# Tuning an antibody against a DUF3310 protein

The target was a DUF3310 domain-containing protein, or possibly one domain of it. Its binding site was a largely helical surface, where a small nonpolar patch sat among charged side chains.

Target sequence: MMAELAAPATQGPQGPRKHAHYHKPCPYPSIDVYRVLELFNVVDPCIQHAVKKLLVAGGRGQKDITKDIQESIDTLIRWQEMRAEETR

Starting antibody Fv: VH: QVQLQQSGPRLVRPSQTLSLTCAISGDSLSRGVHYWSWIRQSPSRGLEWLGRTFALDSDLNKYAVSVESRITVNPDTSRNQFTLQLNSVTPEDTALYYCAREGTGRSGGIYFDYWGQGTLVTVSS VL: QSALTQPASVSGSPGQSITISCTGTSSDVRYFNYVHWYQQHPDKAPKVLLYEVNKRPSGVSSRFSGSKSGNTASLTISGLQAEDQADYHCQSRLRNNILVFGGGTKLTVL

Predicted complex (target, then binder):
């Protein structure tokens, strides 16, 4: 019973070829928002800030959800402005 | 025309806290589009990244493993400055300290596009 | 024990081209595609020279170019000039956004 269970688990690369980049190996029994950012290789601070806010929107209190959403919008608009500057 | 101007003491005794300030002109911390970092340089270790702050969310701060138990980097948006605090220093913390702004492009590379002038800090017993 | 290895020194004569290498030496350098280069004159702060392998910031001469093959990035300086005499540092990151620098290369212009 040892070898066949030990081989495992992971059939990732041969699975859903469509959208394979949506699937990241996760060796951790639990993860938080910062681990999500790391697993998906999110490095841009605007994108990190937006994803964090969206994943935990309202989790710090009911009055924070609108603020979390607005801050995500503002950061993403700023990201677009920076990219527009780069293509000129 | 982004400029980073550093200030802070040049001599610190062992076991004390090293504190440096980086003042920004030509850009704003509160715009929330850059990480801001501290880097140090010594003959034995070369350039060494220490840590970063993001002014809109300190939960995104990150520190190098070698110093993470002793370091804090904090923004001060009202003064458009950010600070380094490194606790419990030893002579091995003697180095030329720089602040820097992190840039990133479409490809997500992380590089330092503007640097402060440098502050040589000696930790001497 | 830097994850990025550079030669300690390189030299060249005015007008020549030289190349400085930066090699990832740890499996943790999985994002090596994002190598950046800094020029540092004596008693001055480093200044970004190239980012994301081969992109030049505004104001950097086209004499500076970059490339990458496998785990080795290269900075090439064509038409070498006396003011190119400086230290050159490569930089990238490890997984988890830990930033790392190479050991630096001293360029001497003969």
């Amino acid at each position: 019973m040892m070898a066949e269970l030990a081989a495992p688990a992971t059939q990732g690369p041969q699975g859903p070829r469509k959208h394979a980049h949506y699937h990241k190996p996760c060796p951790y029994p639990s993860i938080d928002v910062y681990r999500v950012l790391e697993l998906f290789n999110v490095v841009d601070p605007c994108i990190q800030h937006a994803v964090k806010k969206l994943l935990v929107a309202g989790g710090r209190g009911q009055k924070d959800i609108t603020k979390d959403i607005q801050e995500s919008i503002d950061t993403l608009i700023r990201w677009q402005e920076m990219r527009a500057e780069e293509t000129r | 025309q982004v400029q980073l101007q550093q200030s802070g003491p040049r001599l610190v005794r062992p076991s004390q806290t090293l504190s440096l300030t980086c003042a920004i002109s030509g850009d704003s911390l509160s715009r929330g589009v850059h990480y801001w970092s501290w880097i140090r340089q010594s003959p034995s270790r070369g350039l060494e990244w220490l840590g970063r702050t993001f002014a809109l969310d300190s939960d995104l701060n990150k520190y190098a493993v070698s110093v993470e138990s002793r370091i804090t980097v904090n923004p001060d948006t009202s003064r458009n400055q950010f600070t380094l605090q490194l606790n419990s220093v030893t002579p091995e913390d003697t180095a030329l300290y720089y602040c820097a702004r992190e840039g990133t492009g479409r490809s997500g590379g992380i590089y330092f596009d503007y640097w402060g002038q440098g502050t040589l800090v000696t930790v001497s017993s | 024990q830097s994850a990025l290895t550079q030669p300690a020194s390189v030299s060249g004569s005015p007008g020549q081209s030289i190349t400085i290498s930066c090699t990832g030496t740890s499996s943790d350098v999985r994002y090596f595609n994002y190598v950046h280069w800094y020029q540092q004159h004596p008693d001055k702060a480093p200044k970004v020279l190239l980012y994301e392998v081969n992109k030049r910031p505004s104001g950097v001469s086209s004499r500076f170019s970059g490339s990458k093959s496998g785990n080795t990035a290269s900075l090439t300086i064509s038409g070498l000039q006396a003011e190119d005499q400086a230290d050159y540092h490569c930089q990238s990151r490890l997984r988890n956004n830990i930033l790392v620098f190479g050991g630096g290369t001293k360029l001497t212009v003969l």

HC and LC mark the antibody's heavy and light chains, and residues without either label belong to the target. Numbering runs sequentially along each chain. All structures and binding changes came from a computational model, and none was measured. Each step mutated the current lead, the best design up to that point.

Step 1. My guess from the model was that HC G32A, HC G105S, HC I110F and LC R93I together weakened binding. HC Ile110 and LC Arg93 had rested against Val43, with the arginine also hydrogen bonding to Asn41, while the glycines had little or no target contact. The variant could not be placed reliably, so no single mutation could be blamed. The starting design remained the lead.

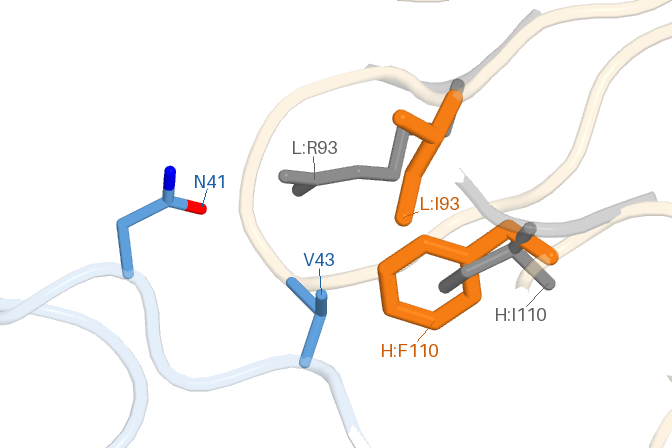
HC I110F and LC R93I are overlaid on the earlier pose near Asn41 and Val43, with old side chains gray, new ones orange and target residues blue. Dashes in these pictures mark polar contacts in a single prediction; the text follows the consensus of the predictions, so the two can differ.

Step 2. With HC D57Y in place, predicted binding fell. HC Asp57, in CDR-H2, had lain against His49 and formed a salt bridge with Lys52. A bulky, neutral tyrosine cannot supply that charge pair, which was a plausible cause, although the rejected variant gave no dependable pose to inspect.

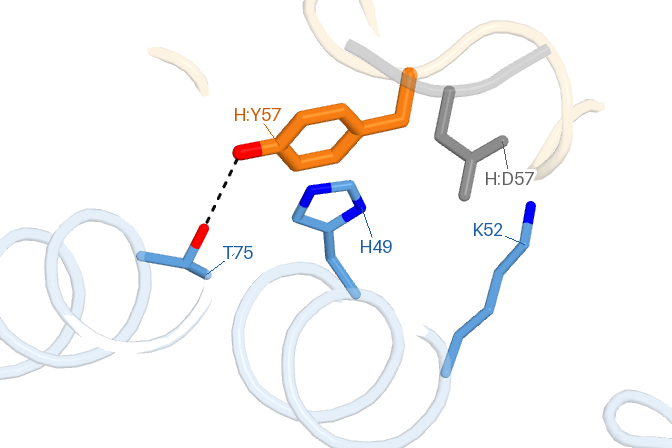
HC D57Y is shown with His49, Lys52 and Thr75.

Step 3. According to the structural model, LC R93Q left binding about the same. In CDR-L3, glutamine lost the hydrogen bond to Asn41 and only grazed Val43. The pose also shifted, separating HC Arg31 from the similarly charged Arg78, so losses and gains may have cancelled. The lead was unchanged.

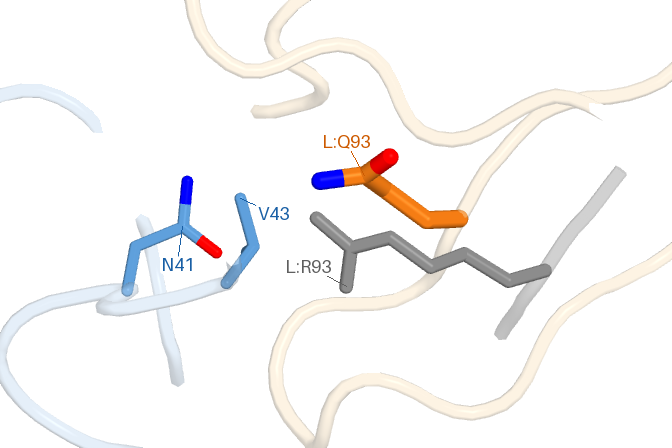
LC R93Q is shown with Asn41 and Val43.

Step 4. The variant with HC Y35F, HC L56I, HC L60G and HC T104A was predicted to bind more weakly than the current lead. HC Tyr35 had contacted Pro45 and Gln48, both leucines had met His49, and HC Leu60 had also reached Tyr34 and Gln48. HC Thr104 had made a backbone hydrogen bond with Arg83. With no trustworthy new pose, the cause stayed unclear, and the set was dropped.

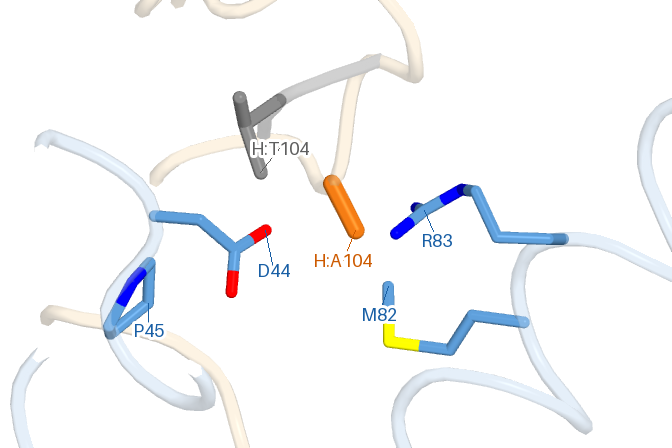
HC T104A is overlaid on the earlier pose near Asp44, Pro45, Met82 and Arg83.

Step 5. Relative to the current lead, HC Y35E weakened the predicted association and was discarded. The CDR-H1 tyrosine had leaned on Pro45 and hydrogen bonded to Gln48. The variant's placement was uncertain, but a charged glutamate was probably a poor substitute for a ring against nonpolar proline.

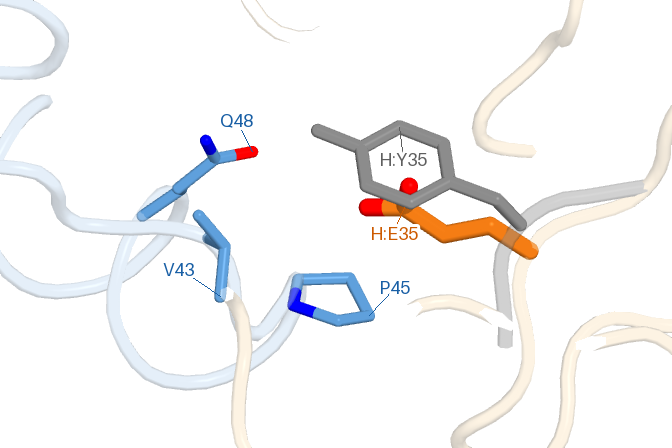
HC Y35E is overlaid on the earlier pose near Val43, Pro45 and Gln48.

Step 6. My reading of the prediction was that HC Y35F alone strengthened binding. Phenylalanine kept the Pro45 contact and gave up the hydrogen bond to Gln48, while HC Arg31 moved away from Arg78. The ring seemed to be what mattered, perhaps because a hydroxyl can cost more to strip of water than its hydrogen bond repays. This mutation, part of the losing set in step 4, now entered the lead.

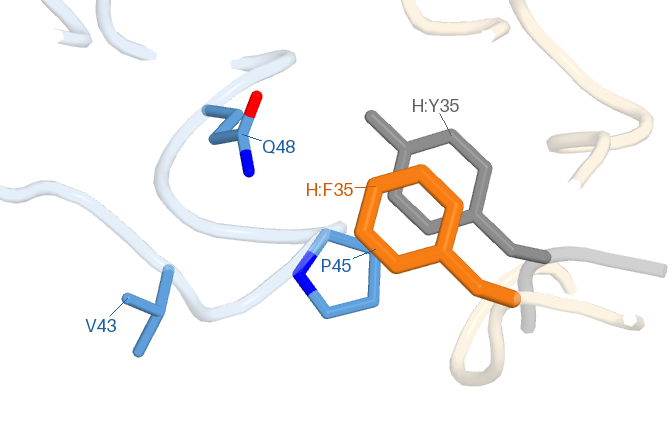
HC Y35F is shown with Val43, Pro45 and Gln48.

Step 7. With HC F54Y in place, computed binding stayed roughly level. Both rings sat against Pro45 and His49, and the added hydroxyl found no new partner. The lead kept HC Phe54.

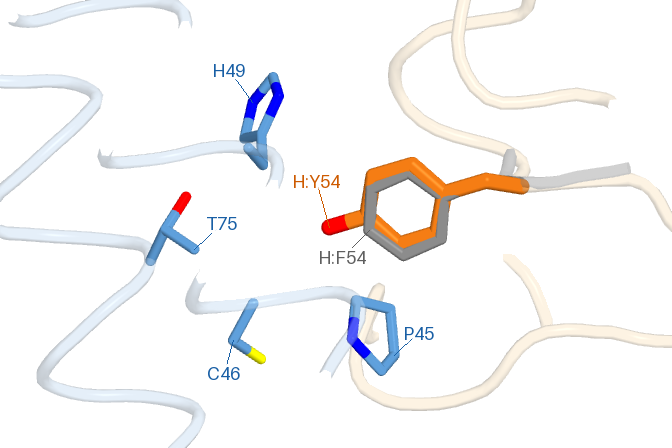
HC F54Y is shown with Pro45, Cys46, His49 and Thr75.

Step 8. According to the model, HC L56T decreased binding. In the current lead, HC Leu56 only brushed His49, and the smaller, more polar threonine did likewise. The contacts did not explain the loss, and leucine stayed.

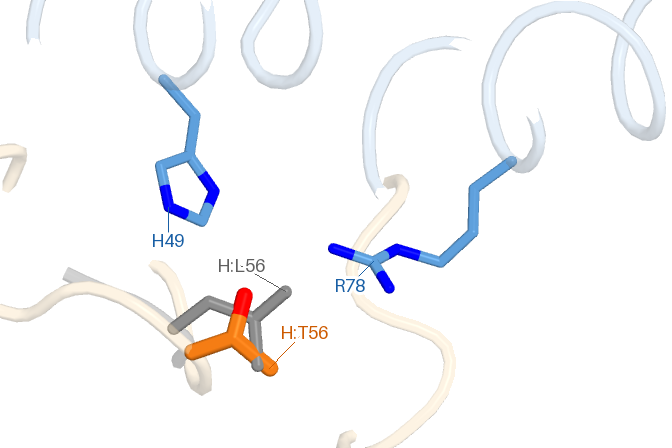
HC L56T is shown with His49 and Arg78.

Step 9. Set against the current lead, the HC V33G variant was predicted to bind tighter. Valine had nestled against Cys46, Arg78 and Met82, whereas glycine only skimmed these and Pro45. Elsewhere, HC Phe35 gained contact with Gln48, HC Arg31 settled against Arg78 despite their like charges, and HC Asp57 lost a hydrogen bond to His49. Removing the side chain may have let CDR-H1 seat its other residues better. The variant became the lead.

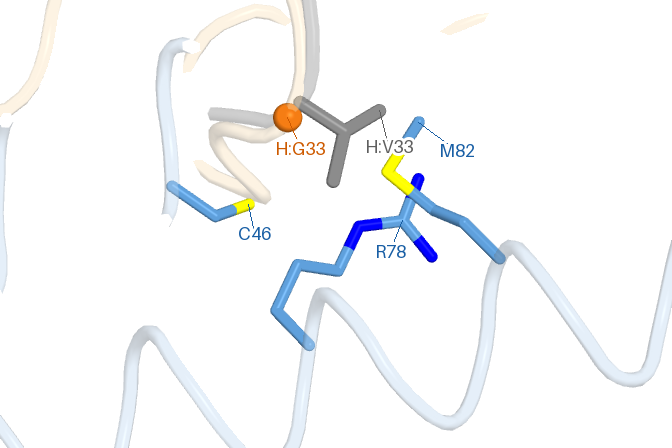
HC V33G is shown with Cys46, Arg78 and Met82.

Step 10. Relative to the current lead, HC R31E weakened the modelled association. Glutamate replaced the like-charge pairing at Arg78 with a salt bridge, but sacrificed the arginine's bridge to Glu85. HC Leu56 also lost contact with His49, and HC Thr104 with Asp44, although LC Asn96 gained a hydrogen bond to Arg35. Relieving one repulsion apparently cost more than it returned, so arginine stayed.

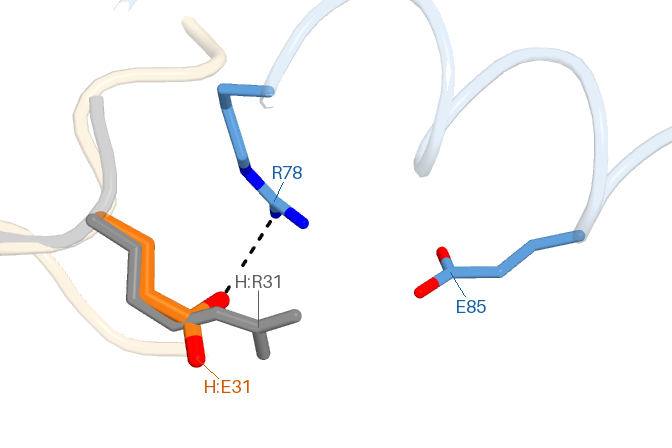
HC R31E is shown with Arg78 and Glu85.

Step 11. My guess from the model was that LC R95S left binding essentially unchanged. The arginine had formed a salt bridge with Glu38, while serine made no lasting contact. That bridge seemed dispensable, as charge pairs exposed to water often are. The mutation was not kept.

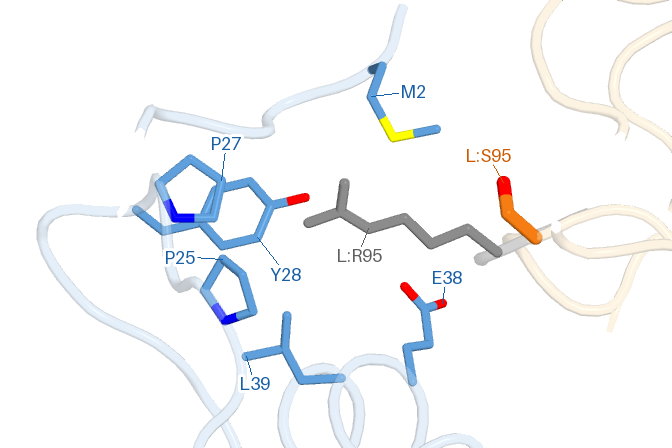
LC R95S is shown with Met2, Pro25, Pro27, Tyr28, Glu38 and Leu39.

Step 12. With HC G33L, HC T104L, HC R106N and LC Y31F in place, predicted binding fell. HC Leu33 pressed against Cys46, Arg78 and Met82, and HC Leu104 reached Val43 as well as Asp44. HC Asn106 lost the arginine's faint contacts, while LC Phe31 gained faint ones. The pose shifted, restoring the HC Asp57 hydrogen bond to His49 but parting HC Arg31 from Glu85, HC Phe35 from Gln48 and HC Leu56 from His49. Added bulk may have displaced useful contacts, and the set was rejected.

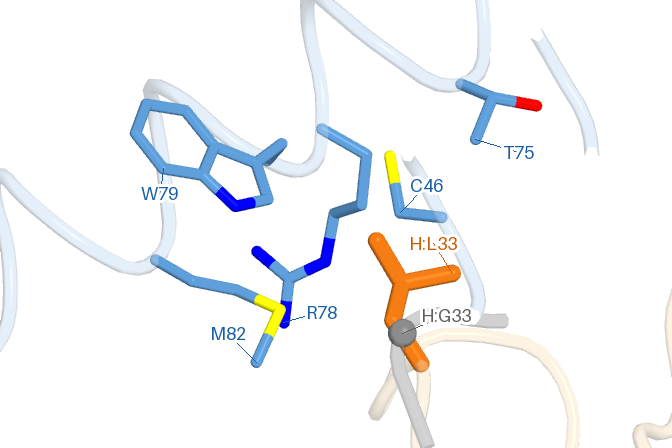
HC G33L is shown with Cys46, Thr75, Arg78, Trp79 and Met82.

Step 13. According to the structural model, HC G33I, HC F54W, HC L56Q and HC T104S together decreased binding sharply. The original residues had lined the surface around Asp44, Pro45 and His49. Isoleucine and tryptophan might have crowded it, but no credible pose emerged to confirm that or single out a culprit. The lead stood.

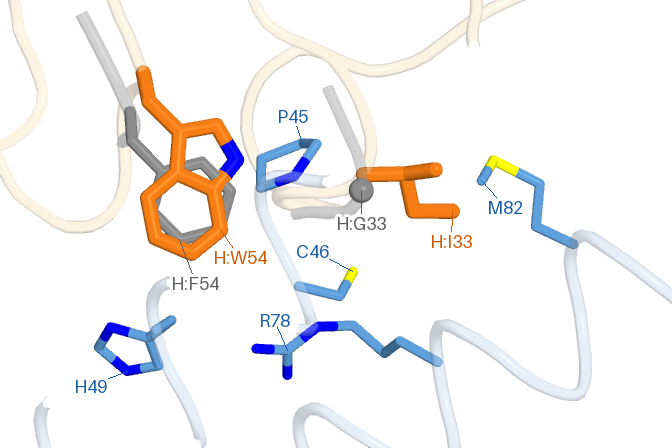
HC F54W and HC G33I are shown with Pro45, Cys46, His49, Arg78 and Met82.

Step 14. Compared with the current lead, the HC F54G variant was predicted to bind far more weakly. The ring had covered Pro45 and His49, and glycine held on to neither. New contacts elsewhere, with Tyr34, Arg78 and Arg83, did not compensate. HC Phe54 therefore looked like an anchor and was retained.

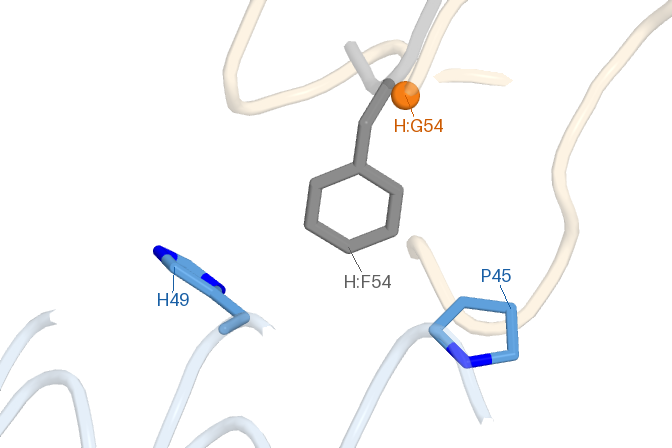
HC F54G is shown with Pro45 and His49.

Step 15. Relative to the current lead, HC G103K, HC I110V, LC R93I and LC I98R strengthened the predicted association. Where glycine had made no stable contact, HC Lys103 in CDR-H3 formed a salt bridge with Glu86, though it also approached the positive Arg83. HC Val110 and LC Ile93 both kept contact with the nonpolar Val43, while the Asn41 hydrogen bond disappeared. LC position 98 had no steady target contact before or after. Glu38 gained a salt bridge from HC Lys62 and a contact from LC Asn97. Charge pairing and nonpolar fit may both have helped, but no mutation was tested alone. All four entered the lead.

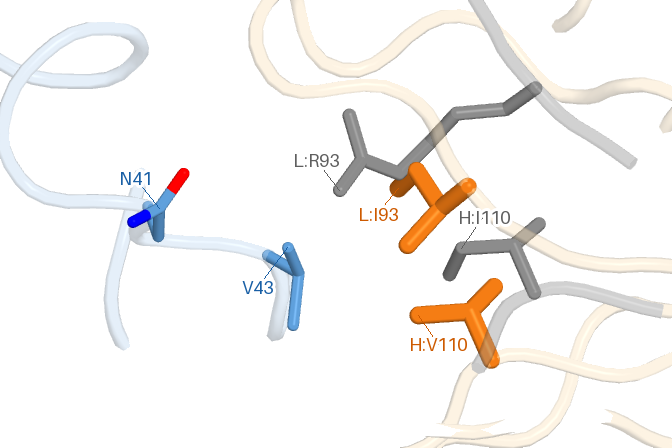
LC R93I and HC I110V are shown with Asn41 and Val43.

Step 16. My reading of the model was that LC R95A made little difference to binding. The arginine now lay against Leu5, whereas alanine lightly touched Glu38 and Asn41, and HC Arg106 lost its hydrogen bond to the Arg83 backbone. As in step 11, the position seemed tolerant, and the lead was unchanged.

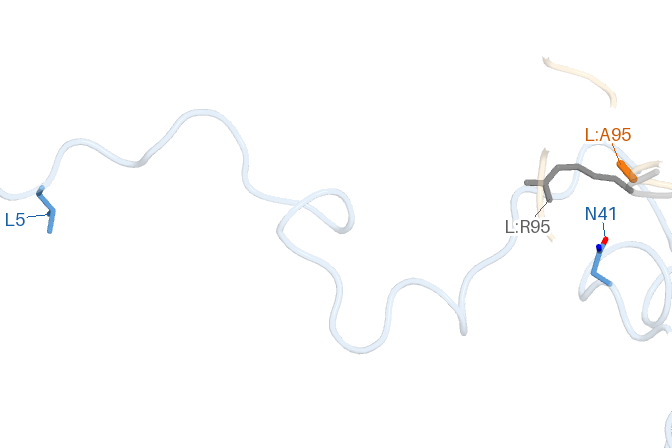
LC R95A is shown with Leu5 and Asn41.

The best design came from step 15 and carried HC V33G, HC Y35F, HC G103K, HC I110V, LC R93I and LC I98R. It was predicted to bind far better than the starting antibody, with a confidently modelled interface.

Final sequence: VH: QVQLQQSGPRLVRPSQTLSLTCAISGDSLSRGGHFWSWIRQSPSRGLEWLGRTFALDSDLNKYAVSVESRITVNPDTSRNQFTLQLNSVTPEDTALYYCAREKTGRSGGVYFDYWGQGTLVTVSS VL: QSALTQPASVSGSPGQSITISCTGTSSDVRYFNYVHWYQQHPDKAPKVLLYEVNKRPSGVSSRFSGSKSGNTASLTISGLQAEDQADYHCQSILRNNRLVFGGGTKLTVL

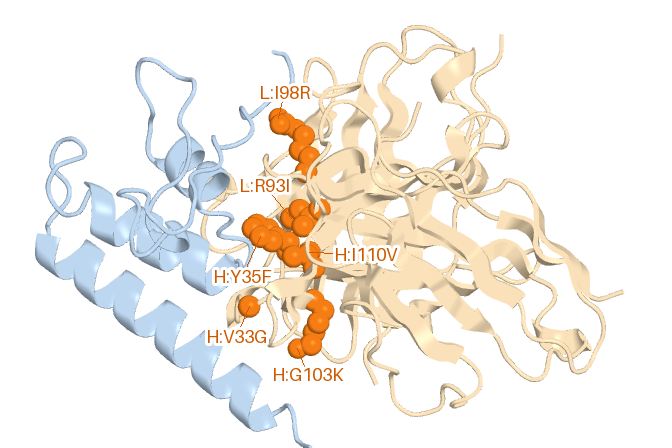
The final complex is shown with the target pale blue, the antibody pale orange and side chains that differ from the start as orange spheres.

Overall, the predictions favored aromatic rings around Pro45. HC position 54, which also met His49, accepted phenylalanine or tyrosine, and HC position 35 did best with phenylalanine. Nearby, they preferred glycine at HC position 33 and leucine at HC position 56. Around this core, they favored HC Asp57 facing Lys52 and HC Arg31 within reach of Glu85. Aliphatic side chains at HC position 110 and LC position 93 against Val43, and HC Lys103 beside Glu86, were supported only as part of a group.

The changes to avoid, by these predictions, were removing either ring, replacing HC Asp57 with a bulky neutral residue and reversing the charge of HC Arg31. Larger side chains at HC position 33 also looked risky, although leucine and isoleucine were tried only in combinations. The hydrogen bonds to Asn41 and Gln48, and the side chain of LC Arg95, appeared expendable.